A minibinder against an MmcQ/YjbR family DNA-binding protein

The binder covers a surface of strands, loops and neighbouring helices on a MmcQ/YjbR family DNA-binding protein from Actinomycetes. Basic, acidic, small polar and aromatic side chains all lie within it.

Target sequence: MARSRPARLRDIDEAAAALPEVTRDPPSGGRPSFAVRGRTFAFARGPRKDAFDPETGEPYDDVLAFTCTAEDKESMVSDPDSPWFTTPHWNGYNAVLLLERDLGRLTAEEIREVVTDAWLTKAPKRLAKELLDGP

Starting binder, 69 residues: MEEMKLLAVKEDEDDVFYHYKTKDFYHTLIGHKDDPNDFVVQTRDLNGNLLGVIPLSEEEYEEILKQLQ

In silico complex, binder last:
Amino acid sequence: MARSRPARLRDIDEAAAALPEVTRDPPSGGRPSFAVRGRTFAFARGPRKDAFDPETGEPYDDVLAFTCTAEDKESMVSDPDSPWFTTPHWNGYNAVLLLERDLGRLTAEEIREVVTDAWLTKAPKRLAKELLDGP
Amino acid sequence: MEEMKLLAVKEDEDDVFYHYKTKDFYHTLIGHKDDPNDFVVQTRDLNGNLLGVIPLSEEEYEEILKQLQ
């Protein structure tokens, strides 16, 4: 019997590795990015002025980004109890942001679903259909 | 005005990819064939490490394409 536990950074790596035709850059360690046939769907991004701690004024250095549908973005970022956010820089892009420090507020199952859904937004349609339809 | 060298163009079912180089970086300009909100440039250092994924407006995308001619 598996229980959903708080998510960890390795859950992202494992979920991405389980999906078809995913590449990781760099192949191990570092600040990962994950792509399917050249389109990045998840990545760790460095600090930028658009995302900062309002109490200290310092840019966050642990931002993770995941692509998503516009509908899912609205749902995820409008929930005040959710760790998901966006910034003005991201408003025209269908992707949501999460601080690595808040990853444990999600379950491992939730982050696996987010990674799979991110992949689905970028995978070629025939490849996405194969995943959704199964063997 | 930074010199851009087009290295390759490739295409799949959904996207066109323009791979190009500037002095210190590799870039991939990606245009979705059907979604006007899904343009991006991905920038890597010369060792291949991703440095940025930058969303573009359609106008920004077209301007880069113009410079790659």

The starting binder approaches mainly through its strands. Its D15, I30 and D38 surround target R39, with D38 also reaching target K122, and its F17 lies against target G38. Binder Q42 hydrogen-bonds to target T40, and binder R44 pairs with target D25. Binder L50, V53 and P55 together cover target S33, T40, F43, W90 and Y93.

All structures, and all verdicts on whether a mutation helps or harms binding, are computed rather than measured. Each mutant of the binder is compared with the parent, the best design so far, and its mutations are kept only if it replaces that parent.

The first mutant combines F to Q at position 17 with P to T at position 55, and it ranks lower. In the parent, F17 rests on target G38 and P55 on target W90 and Y93. The mutant cannot be placed reliably on the target, perhaps because polar groups replace two nonpolar rings.

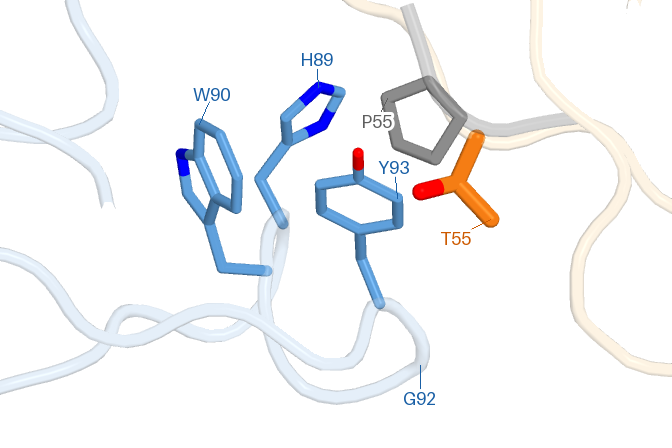
P to T at position 55 beside target H89, W90 and Y93, with the old side chain gray, the new one orange and target residues blue. The close-ups each come from a single predicted structure, whose polar contacts are dashed; only those that persist from model to model count as bonds in the text.

Changing D to P at position 12 and D to N at position 14 decreases predicted affinity. The aspartates only graze target R37 and P124, respectively, yet the mutant has no dependable binding mode. Those contacts explain little, though proline may disturb the strand that holds position 12.

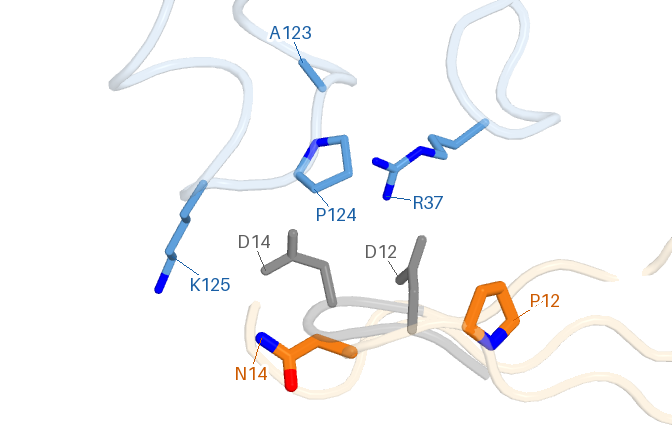
D to P at position 12 and D to N at position 14, near target R37, P124 and K125.

With D to N at position 15 and L to F at position 50, the binder is predicted to bind far more tightly. Binder N15 hydrogen-bonds to target R39 in place of a salt bridge. Where leucine touched only target S33, the phenyl ring also covers target T40 and F43, plausibly burying more surface. Binder D34 gains a salt bridge to target K125. The two mutations cannot be credited separately here, and both pass into the new parent.

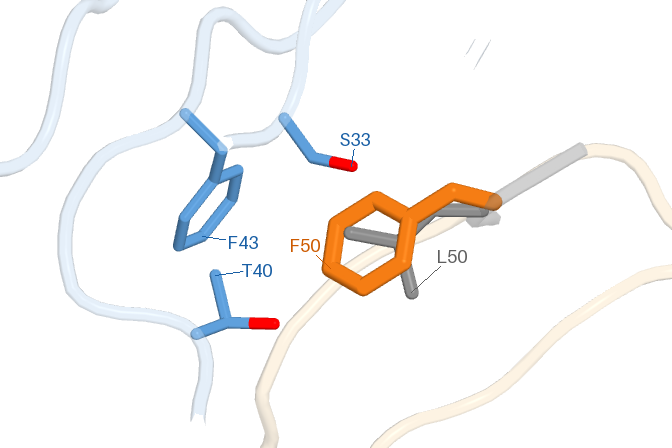
L to F at position 50, with target S33, T40 and F43.

A mutant carrying D to E at position 14 and N to D at position 15 is inferior by the score. Binder E14 keeps the hydrogen bond to the backbone of target K125 and adds packing against target P124. Binder D15 regains its salt bridge to target R39, while binder D34 loses its own. Pairing opposite charges evidently guarantees no gain, possibly because both must shed water.

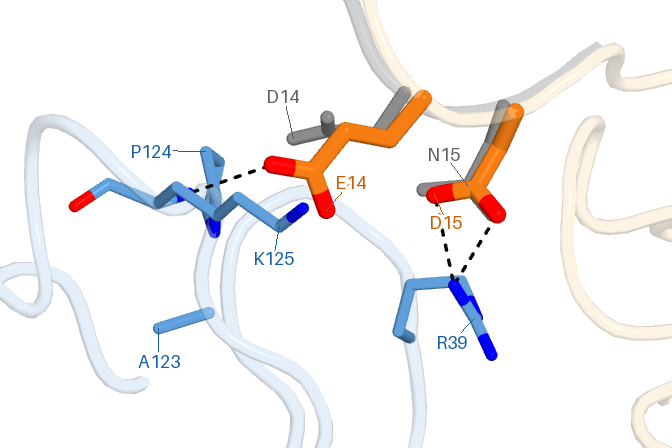
D to E at position 14 and N to D at position 15, with target R39, P124 and K125.

Mutating N to D at position 37 and F to D at position 50 sharply decreases predicted affinity. Binder N37 only brushes target Y93, whereas F50 covers target S33, T40 and F43. No reliable complex emerges, and a carboxylate facing that partly nonpolar patch is the likelier cause.

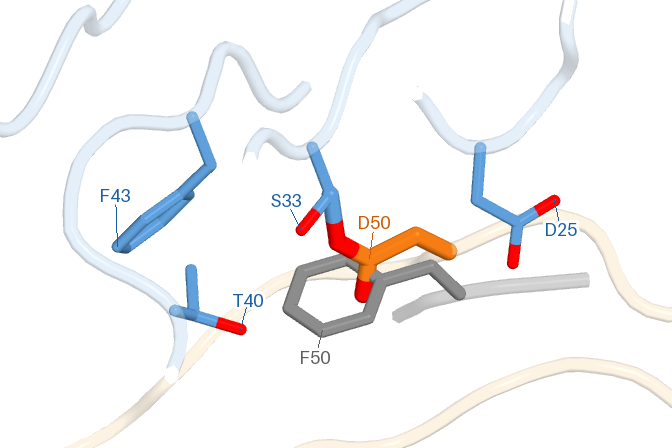
F to D at position 50, with target D25, S33, T40 and F43.

The pairing of F to A at position 17 with I to H at position 30 ranks far worse. Alanine gives up the ring's packing against target G38 and R39. Histidine still lies on target R39 and adds a hydrogen bond to the backbone of target G38, but this apparently cannot make up for the lost nonpolar cover.

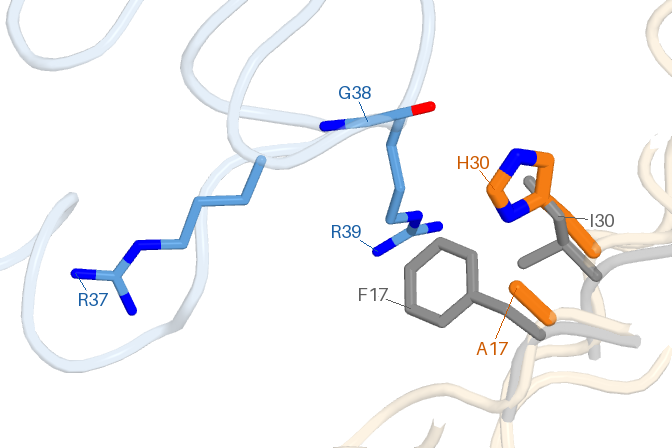
F to A at position 17 and I to H at position 30, with target R37, G38 and R39.

With F to Y at position 17 and D to E at position 34, the binder is predicted to bind more weakly. Tyrosine hydrogen-bonds to target R39 but leaves target G38. Glutamate fails to keep the salt bridge to target K125, and binder D14 also releases that residue. Either mutation could be responsible.

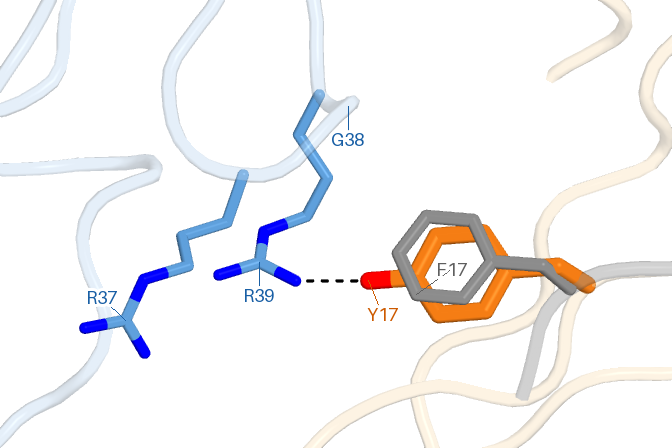
F to Y at position 17, with target R37, G38 and R39.

The mutant with D to W at position 34 and F to A at position 50 ranks far lower. Tryptophan finds no lasting contact to replace the salt bridge to target K125. The binder shifts, and A50 meets target P26 instead of S33, T40 and F43, which suggests that the phenyl ring helps fix the binder's position.

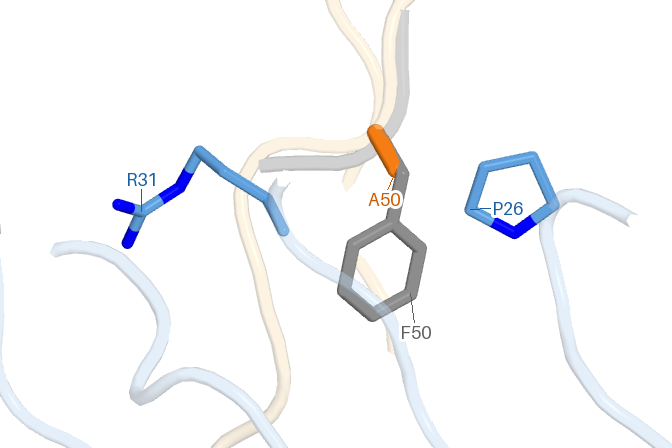
F to A at position 50 near target P26 and R31, with the old binder laid onto the new pose.

Predicted affinity decreases with N to D at position 15 and I to Q at position 30. Aspartate again pairs with target R39, but glutamine scarcely reaches the arginine that isoleucine packed against, and binder F17 slips off target G38. Nonpolar support here may matter more than an added charge.

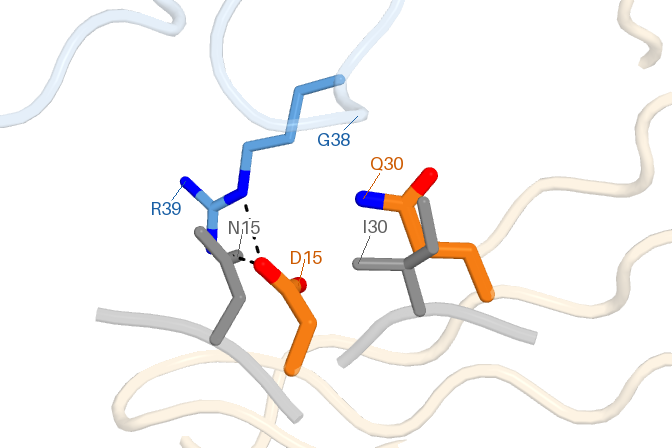
N to D at position 15 and I to Q at position 30, with target G38 and R39.

A mutant with M to P at position 1 and Q to E at position 42 is superior by the score and becomes the parent. Position 1 makes no stable target contact in either form. Glutamate keeps the hydrogen bond to target T40 but loses those to the backbone of target G38 and T40, and the links to target K125 disappear. The contacts do not explain the gain, although extra negative charge may suit the basic surroundings.

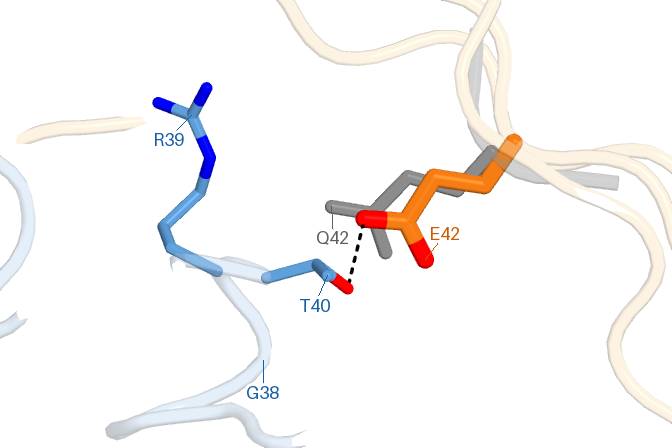
Q to E at position 42, with target G38, R39 and T40.

Changing F to Y at position 50 and L to F at position 51 gives a mutant that ranks worse. Tyrosine adds target T40 to the S33 and F43 that the parent's ring now covers. Binder F51 packs against target R48 and makes a backbone hydrogen bond to it, where leucine hardly touched. These added contacts leave the decline unexplained, though burying a hydroxyl may carry a cost.

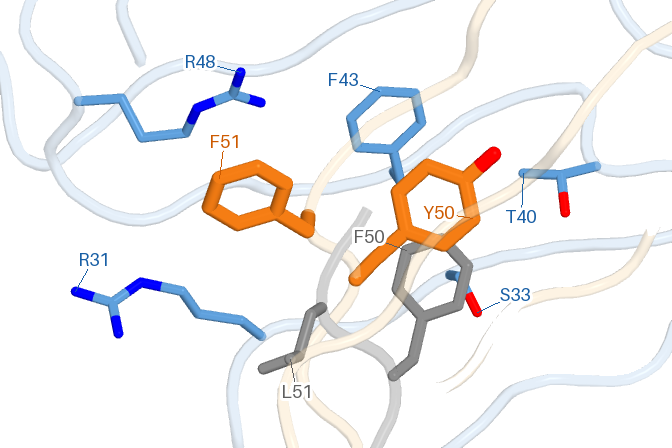
F to Y at position 50 and L to F at position 51, with target S33, T40, F43 and R48.

The combination of H to N at position 32 and F to L at position 50 is predicted to bind more weakly. Position 32 stays at the fringe of target R39, and leucine still meets target S33 and F43. With the partners unchanged, one possibility is that a flat ring fits them more closely than a branched chain.

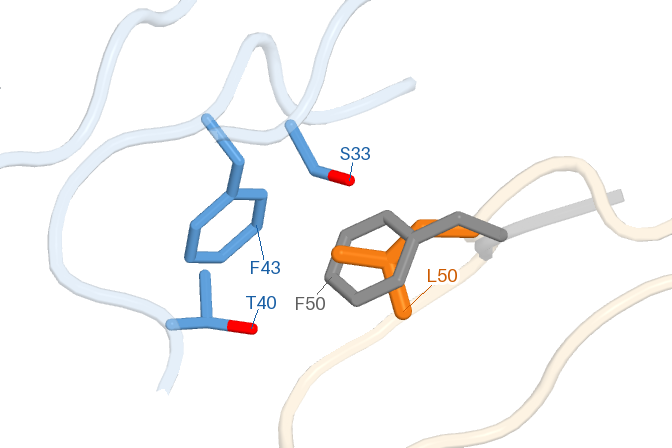
F to L at position 50, with target S33, T40 and F43.

The single mutation I to W at position 30 ranks far lower. Tryptophan keeps the contact with target R39 and extends to target T40. However, binder N15 and D38 lose their polar bonds to that arginine, and binder F17 leaves target G38. The indole seems too bulky for this closely fitted cluster.

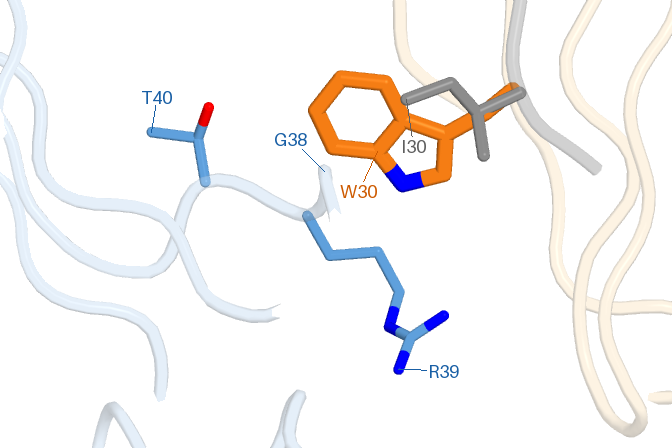
I to W at position 30, with target G38, R39 and T40.

With D to V at position 38 and E to Q at position 42, predicted affinity decreases greatly. The parent's D38 bridges target R39 and K122, and its E42 bonds to target T40, but the mutant has no trustworthy placement. Earlier parents tolerate glutamine, so the lost aspartate is the stronger suspect.

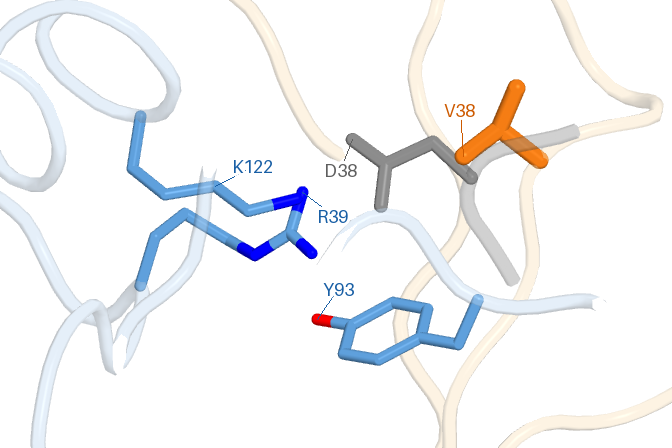
D to V at position 38 near target R39, Y93 and K122, with the mutant laid onto the parent's pose.

The single mutation I to D at position 54 greatly increases predicted affinity, and this mutant becomes the parent. Isoleucine has no steady partner on the target. Aspartate forms a salt bridge with target R48 and both hydrogen-bonds to and packs against target H89. These gains apparently outweigh repulsion from the nearby target D50.

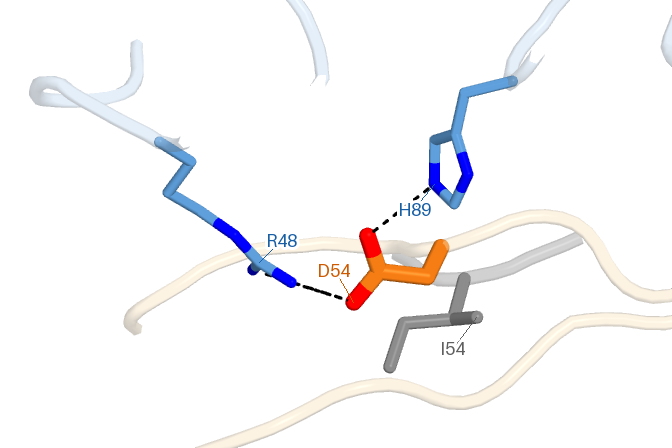
I to D at position 54, with target R48 and H89.

A mutant with F to Y at position 50 and P to G at position 55 is far inferior by the score. Tyrosine again adds target T40, but glycine only skims target Y93, where proline covered target H89, W90 and Y93. Binder V53 moves from target T40 and F43 to W90 and Y93, and binder D54 loses its salt bridge. Proline's rigidity may hold this strand in place.

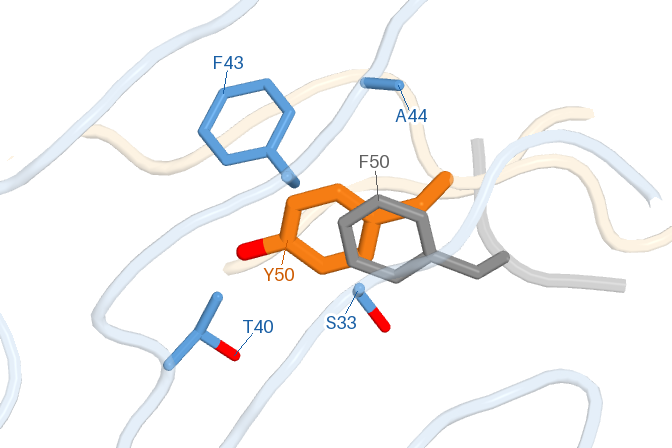
F to Y at position 50, with target S33, T40, F43 and A44.

Mutating D to N at position 12 and D to S at position 54 yields a design that ranks lower. Position 12 remains marginal beside target R37. Serine, short and neutral, makes only faint contact with target R48 and H89, and binder N15 loses its bond to target R39. This fits a preference for a carboxylate at position 54.

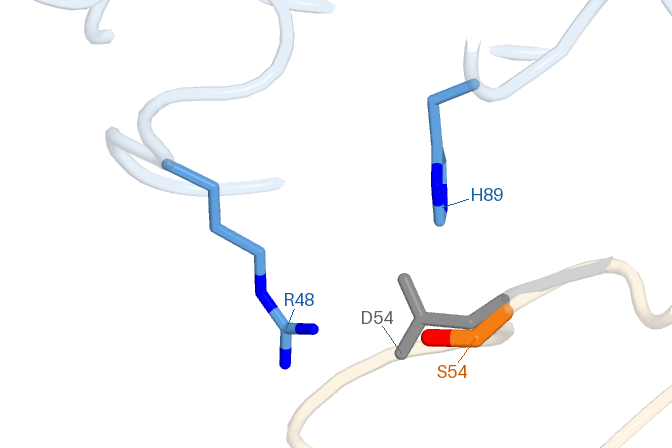
D to S at position 54, with target R48 and H89.

With D to E at position 38 and E to K at position 42, the binder is predicted to bind far more weakly. Glutamate preserves the salt bridges to target R39 and K122, while lysine trades target T40 for a pairing with target D25. The binder shifts, and its N15, F17 and I30 all lose hold of target R39. Either the added length or the reversed charge may drive the displacement.

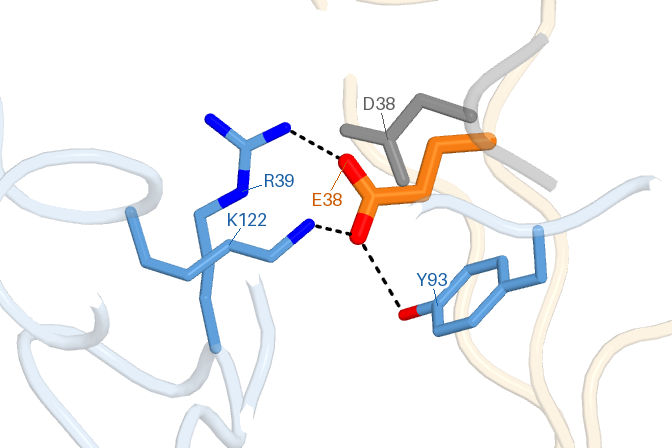
D to E at position 38, with target R39, Y93 and K122.

The best design overall carries M to P at position 1, D to N at position 15, Q to E at position 42, L to F at position 50 and I to D at position 54. It ranks far higher than the starting binder, and its interface is predicted with confidence.

Final sequence: PEEMKLLAVKEDEDNVFYHYKTKDFYHTLIGHKDDPNDFVVETRDLNGNFLGVDPLSEEEYEEILKQLQ

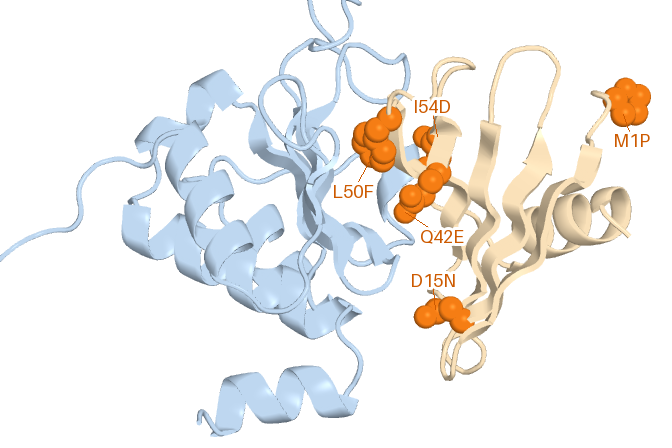
The final complex, with the target pale blue, the binder pale orange and the side chains that differ from the start as orange spheres.

The predictions favor a binder that encloses target R39 with a neutral amide at position 15, a phenyl ring at 17, a compact nonpolar side chain at 30 and an aspartate at 38 that also reaches target K122. They favor phenylalanine at 50 over target S33 and F43, aspartate at 54 between target R48 and H89, and proline at 55 against target H89, W90 and Y93. Glutamate at 42 appears to suit target T40. Binder V40, R44 and V53 complete the interface but are untested, and only the preferences at 30 and 54 rest on single mutations.

The predictions disfavor bulky or polar residues at 30, removing or hydroxylating the rings at 17 and 50, losing the acids at 38 and 54, lysine at 42 and glycine at 55. On this surface, a new contact is not expected to pay if it displaces the side chains already fitted around target R39.